Interviewer: What is the target, and where does the binder sit?

Designer: It is RlmH, the 23S rRNA (pseudouridine(1915)-N(3))-methyltransferase from Aminobacterium. A 64-residue minibinder lies across a site of helices and loops, where hydrophobic side chains mix with charged ones. All structures and changes in binding here are computed, not measured.

Interviewer: The target sequence is: MKIVIITIGQPRDRALRNMVSEYLKRCQPYLPIEIDYVPEGRRASSPEKVVERESEALLKKVKERDFLVLLDERGQHFTSREFSQWLYRHIEEVHGRLVFVIGGAYGLSDKIKKESGELISLSEMTFPHELCLLFLSEQLYRAIAIHEGMAYHH

The starting binder is: MSDDDEEEIELDLFVDDDNSDLVEVIERKLKEHGNLKAIPSPEPDEDDDDDDKELIRIRIVPPN

Modelled complex:
């Protein structure tokens, strides 16, 4: 089983990048997680053109047996315990890669949404996409901690 | 914020001298993007497995 995060852009702040790496490092003994970065679209283009180009670039990273999970504010919501149960069920059931997809500032196109297996949401709130990677990384680590009975999750 | 105390995101950060500005960076990003607030507190449990890092909890909440 391989878990991959495909995301538009890398956080510009070194503190954010390093914290993402710290969470993923802590996941490694239990569930190896890789990140595949896709460049942001040019801001001089219209939002629609940016979204289309970014979604096309994301789709090029997708493999035939991938199970896609898109981060979208309209997706399914979870408590941390529910997300842990969801994650470990998919680890047992998915035969290819389990792939989390994070769009850029303007979101994801309808085309990639049609290719997805599920949509999930980290929060009802709208927050900057740069923080989505940080939040997902922490939630994945927390899901492992819950499953393993670690003190990290109270 | 007064109406709904159902919390949105709790985030536990591993902080040391090298990333002491991490909470400030997160607060700035949240403020620029929807005026969300981060409420930090030190986490009291210290495990020796974390090396030299302190665990700091923040709660990200909507504006009023």
């Amino acid at each position: 089983m391989k878990i991959v995060i495909i995301t538009i852009g890398q956080p510009r702040d070194r503190a954010l990048r390093n914290m993402v790496s710290e969470y993923l490092k802590r996941c490694q003994p239990y569930l190896p997680i890789e990140i595949d970065y896709v460049p942001e679209g040019r801001r001089a283009s219209s939002p629609e053109k940016v979204v289309e180009r970014e979604s096309e670039a994301l789709l090029k990273k997708v493999k035939e047996r991938d199970f896609l999970v898109l981060l979208d504010e309209r997706g399914q919501h979870f408590t941390s315990r529910e997300f842990s149960q969801w994650l470990y069920r998919h680890i047992e059931e998915v035969h290819g890669r389990l792939v989390f997809v994070i769009g850029g500032a303007y979101g994801l196109s309808d085309k990639i949404k049609k290719e997805s297996g599920e949509l999930i949401s980290l929060s009802e709130m709208t927050f900057p996409h740069e923080l989505c990677l940080l939040f997902l990384s922490e939630q994945l680590y927390r899901a492992i901690a819950i499953h393993e009975g670690m003190a990290y999750h109270h | 914020m007064s109406d709904d105390d159902e919390e949105e995101i709790e985030l536990d950060l591993f902080v040391d001298d090298d990333n002491s500005d991490l909470v400030e960076v997160i607060e700035r990003k949240l403020k620029e993007h929807g005026n969300l607030k981060a409420i930090p507190s030190p986490e009291p449990d210290e495990d020796d497995d974390d090396d030299d890092k302190e665990l700091i909890r923040i709660r990200i909440v909507p504006p009023n």

What happens with binder mutations L11F, K53D and I60F?

Designer: They are predicted to be very harmful. In the parent sequence, meaning the best design so far, strand residues L11 and I60 both meet target F135, while K53 touches target E22. The variant has no reliable placement, so I can only infer that the rings crowd the interface or the new acid repels E22.

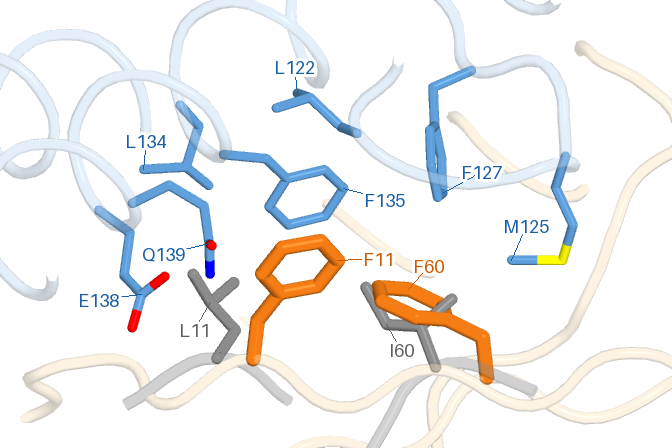
L11F and I60F near target M125, L134 and F135, with old side chains gray, new ones orange and target residues blue. These views use one predicted model apiece and draw its polar contacts as dashes; some don't hold up in repeat predictions, and the text doesn't count them.

Interviewer: And D21F, K29L and L30I, in the binder's helix?

Designer: The calculation strongly disfavors them and settles on no clear pose. Binder K29 originally forms salt bridges with target D13 and E130, which leucine cannot do, and L30 rests on target L131. Either change could matter, while D21 only grazes the target.

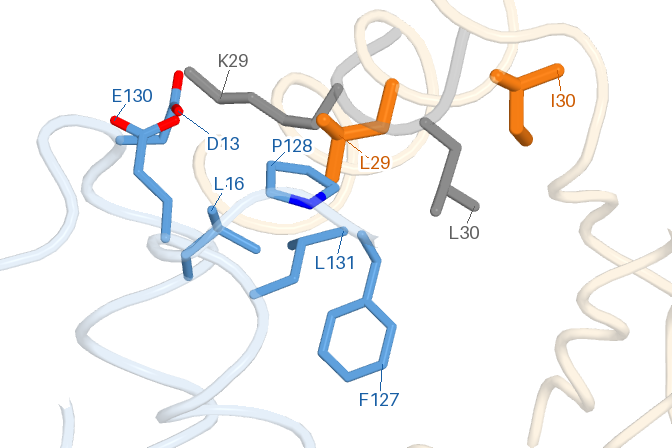
K29L and L30I, overlaid on the parent pose, beside target D13, E130 and L131.

Interviewer: What about V25A, K29I and D45Y?

Designer: The modelled interface deteriorates. Binder I29 still packs against target E130 and L131 but gives up the salt bridges, and the smaller A25 no longer reaches target L16. Both losses plausibly contribute. Loop position 45 makes no lasting contact either way.

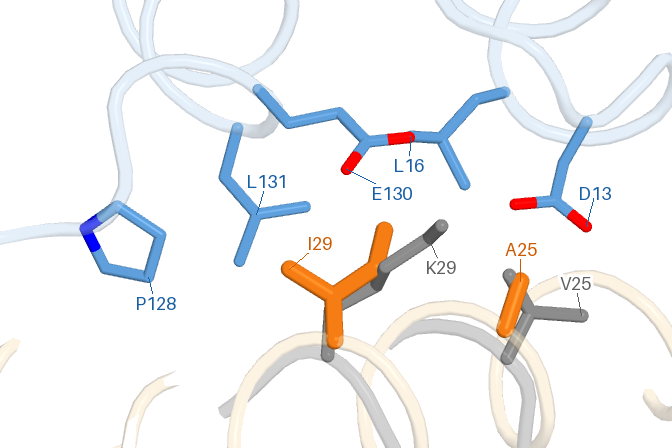
K29I and V25A with target D13, L16, E130 and L131.

Interviewer: How do L22F, D45N and P62V fare?

Designer: This variant is much less likely to bind, by the model, and its position is uncertain. The parent's L22 nestles against target A15 and M19, and its P62 against target M125. Phenylalanine may be too bulky there, though its effect isn't isolated.

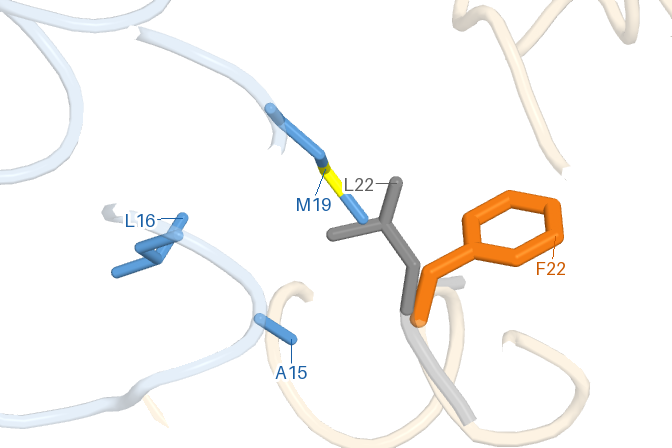
L22F beside target A15, L16 and M19.

Interviewer: What do I9Y, V25I and H33E do?

Designer: The modelled interface improves, and this becomes the parent sequence. On the binder's first strand, Y9 keeps isoleucine's contacts with target F127 and F135, trades S123 for L122, and hydrogen-bonds to Q139. A ring tipped with a hydroxyl seems suited to that partly polar patch. Binder I25 retains target D13 and L16, while E33 loses target F127 and sits near the like-charged E130. Tyrosine is a plausible cause, but the mutations come together.

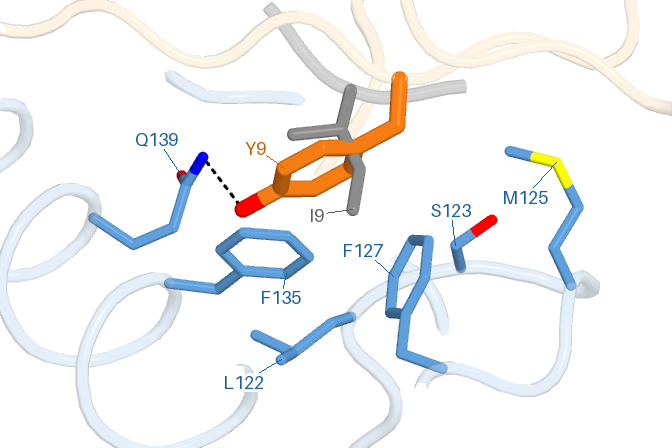
I9Y among target L122, F127, F135 and Q139.

Interviewer: From that parent, what about E8D, L22N and E33Y?

Designer: They are heavily disfavored by the calculation. Binder Y33 spreads over target T126, F127 and P128, but N22 loses target A15 and L16, keeping only M19. A polar amide on that hydrophobic patch probably costs more than the ring adds. Binder position 8 stays marginal.

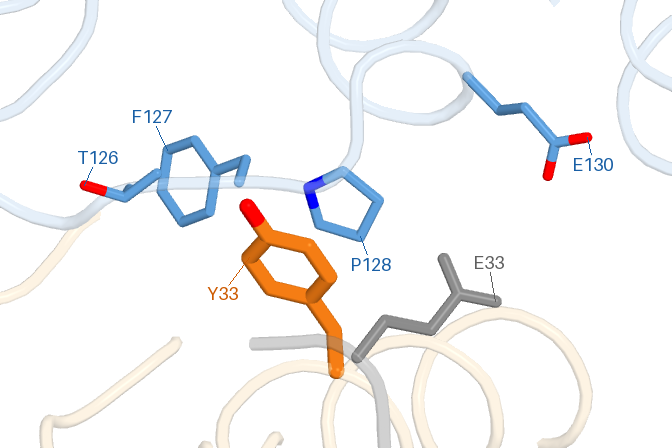
E33Y with target T126, F127, P128 and E130.

Interviewer: And E8K, N19I and E33D?

Designer: These are predicted to be harmless, without benefit, so the parent sequence stays. Binder D33 touches target P128 just as glutamate does, and loop positions 8 and 19 only skim the surface before and after.

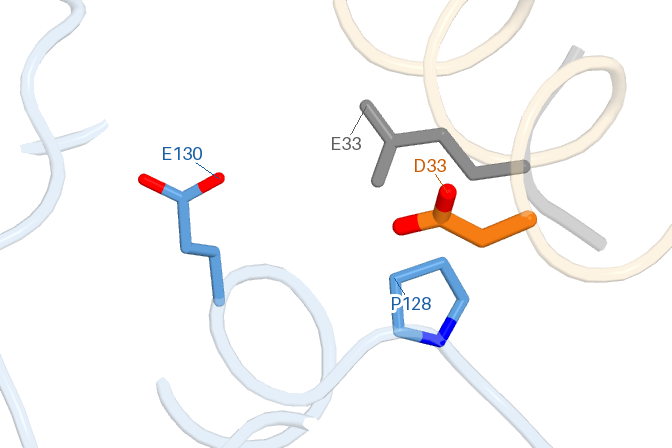
E33D next to target P128 and E130.

Interviewer: What comes of D3N, L22K and L30K?

Designer: Binding becomes far less likely, by the model, with no dependable pose. The parent's D3 hardly meets the target, but its leucines cover target A15, L16, M19 and L131. Burying lysine charges there is presumably costly.

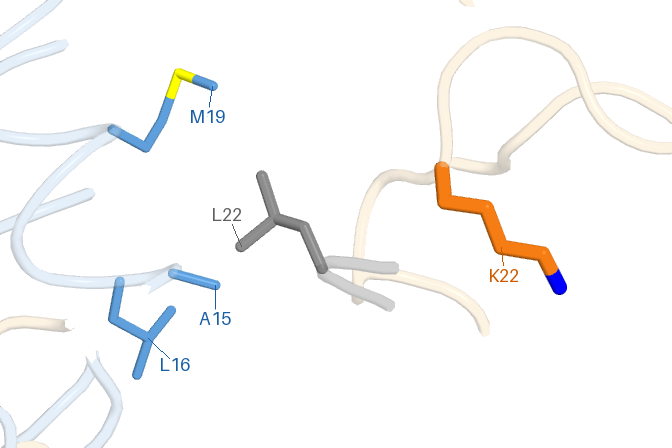
L22K, overlaid on the parent pose, near target A15, L16 and M19.

Interviewer: How about D3E, L30E and V61F?

Designer: The set is predicted to be severely harmful. Glutamate replaces the binder leucine lying against target L131, suggesting another charge mismatched to a nonpolar surface. Binder V61 merely brushes target M125, but without a trustworthy pose I can't exclude a cost from its replacement.

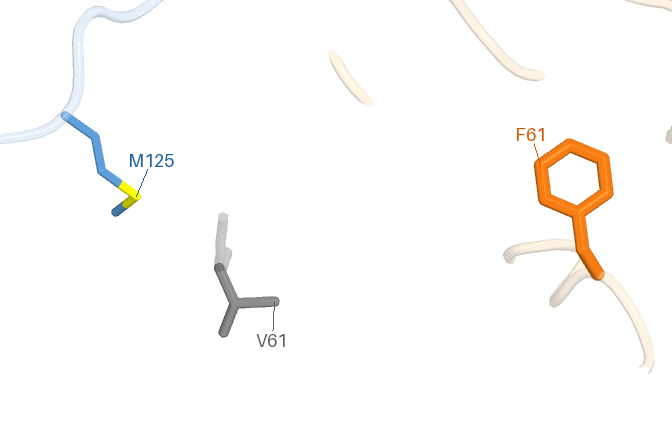
V61F, overlaid on the parent pose, beside target M125.

Interviewer: What happens with E8M, D21E and V61N?

Designer: The calculation disfavors them sharply and cannot place the binder with confidence. All three original residues are peripheral, near target M125 or A15, so the contacts don't explain this.

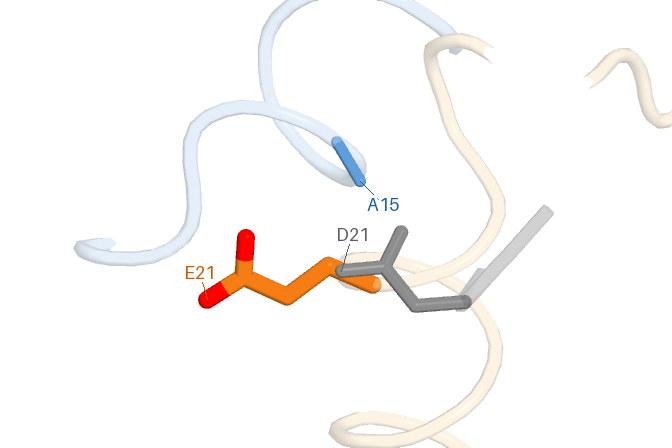
D21E, overlaid on the parent pose, near target A15.

Interviewer: And G34S, D45F and E46I?

Designer: They are predicted to be helpful, and all carry into the new parent sequence. Where glycine scarcely meets the target, binder helix residue S34 hydrogen-bonds to the backbone of target T126 and packs against P128. Its small hydroxyl may anchor the helix to that loop. Binder positions 45 and 46 still make no stable contact, yet D51 and K53 gain salt bridges to target R26 and E22, respectively, so the loop mutations may contribute indirectly.

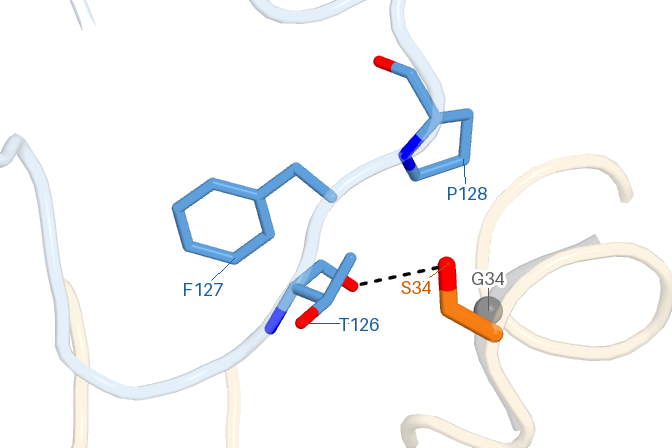
G34S with target T126, F127 and P128.

Interviewer: What do D4G, L22I and V61I do?

Designer: The modelled interface holds about level, and the parent sequence is kept. Binder I22 preserves the contacts with target A15, L16 and M19, probably because it matches leucine's size and greasiness. Binder position 61 remains at the fringe, and position 4 stays free.

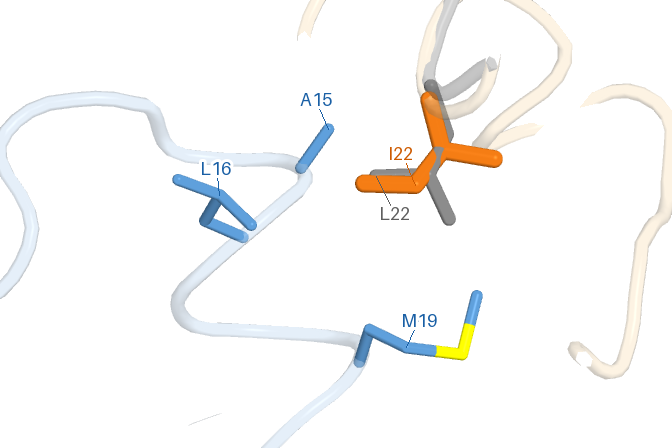
L22I against target A15, L16 and M19.

Interviewer: What about E7G, I25K and D51P?

Designer: The variant is about as likely to bind, by the model, and isn't carried forward. Binder K25 loses target L16 but bridges to target D13, while binder K29 loses its own bridge to D13. E7G removes an acid near target E124, and D51P removes the bridge to target R26. The gains and losses may cancel.

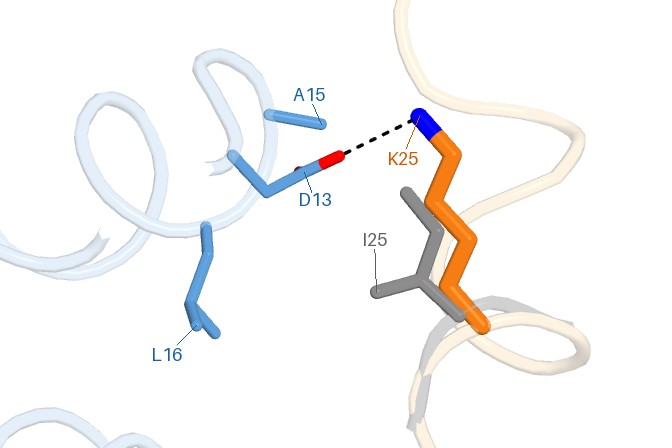
I25K near target D13, A15 and L16.

Interviewer: How do L30G, S34T and D49T fare?

Designer: They are strongly disfavored by the calculation, which yields no convincing complex. Glycine removes the side chain resting on target L131 and may loosen the binder's helix. Threonine retains a hydroxyl, but whether it still reaches target T126 is unknown. Binder D49 has little contact to lose.

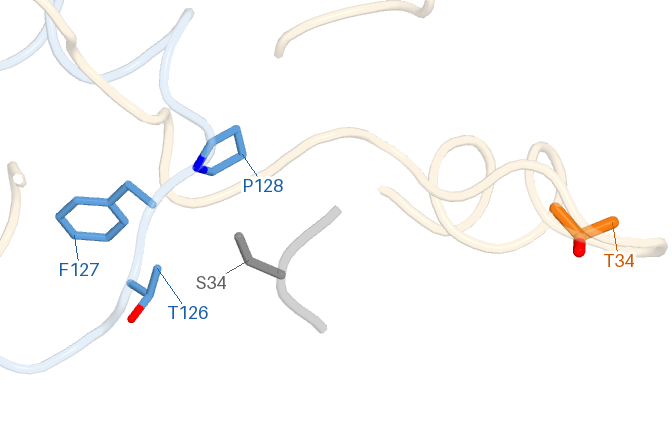
S34T, overlaid on the parent pose, beside target T126, F127 and P128.

Interviewer: And E8L, L22V and I60F?

Designer: The modelled interface deteriorates greatly. The binder's shorter V22 barely reaches target A15, L16 and M19, a likely cause. Binder F60 keeps isoleucine's contacts with target F127 and F135, though its bulk could also matter, and position 8 remains peripheral.

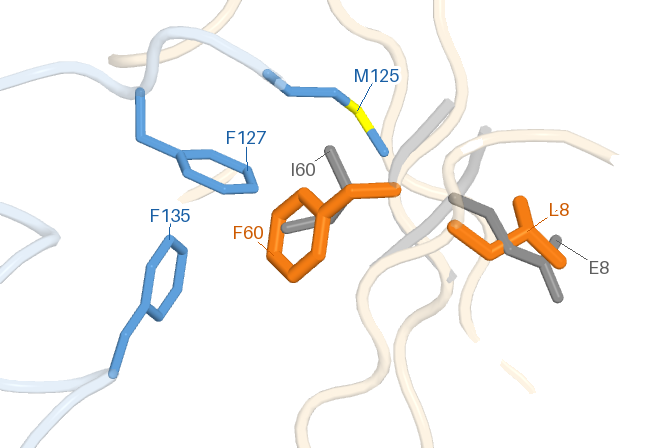
I60F and E8L with target M125, F127 and F135.

Interviewer: What comes of E7K, E10D and L30P?

Designer: They are predicted to be highly harmful, leaving the pose unresolved. Lysine could relieve repulsion near target E124, and binder E10 only grazes target Q139. Proline, however, replaces the leucine on target L131 and tends to break helices, making it the likeliest cause.

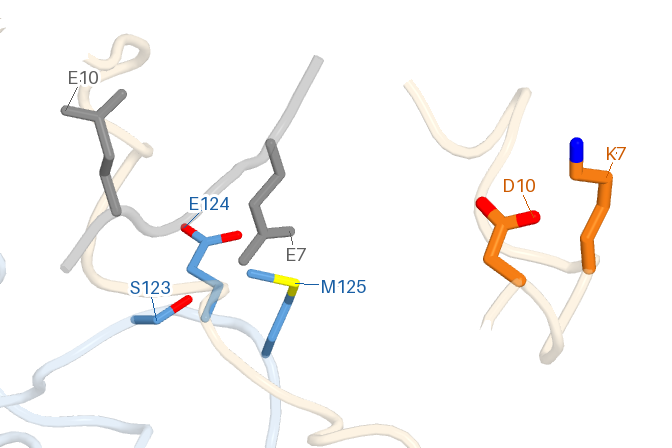
E7K and E10D, overlaid on the parent pose, near target S123, E124 and M125.

Interviewer: Which design comes out best overall?

Designer: The one carrying I9Y, V25I, H33E, G34S, D45F and E46I. The calculation favors it over the start and models its interface confidently. Its sequence is: MSDDDEEEYELDLFVDDDNSDLVEIIERKLKEESNLKAIPSPEPFIDDDDDDKELIRIRIVPPN

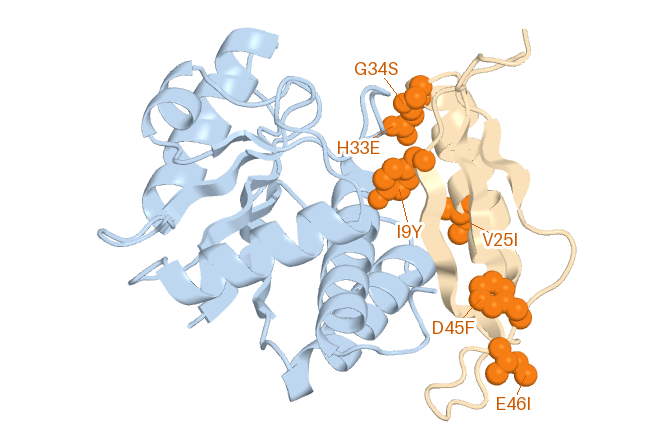
The whole final complex, with the target pale blue, the binder pale orange and side chains that differ from the start as orange spheres.

Interviewer: So what does this target want from a binder?

Designer: The predictions favor closely fitted hydrophobic packing, supported by polar contacts. On the binder's strands, Y9, L11 and I60 gather around target F135, with the tyrosine also bonding to target Q139. Binder D12 pairs with target R142 and F14 lies on target Y23, though neither is varied.

On the binder's helix, they favor leucine or isoleucine at 22, leucine at 30 against target L131, lysine at 29 for target D13 and E130, and serine at 34 for the target backbone. Binder positions 25 and 33 appear more tolerant.

They argue against larger, smaller or polar side chains at binder position 22, replacing L30, making 29 hydrophobic, and phenylalanine at 11 or 60. Because every variant combines mutations, each of these preferences remains an inference.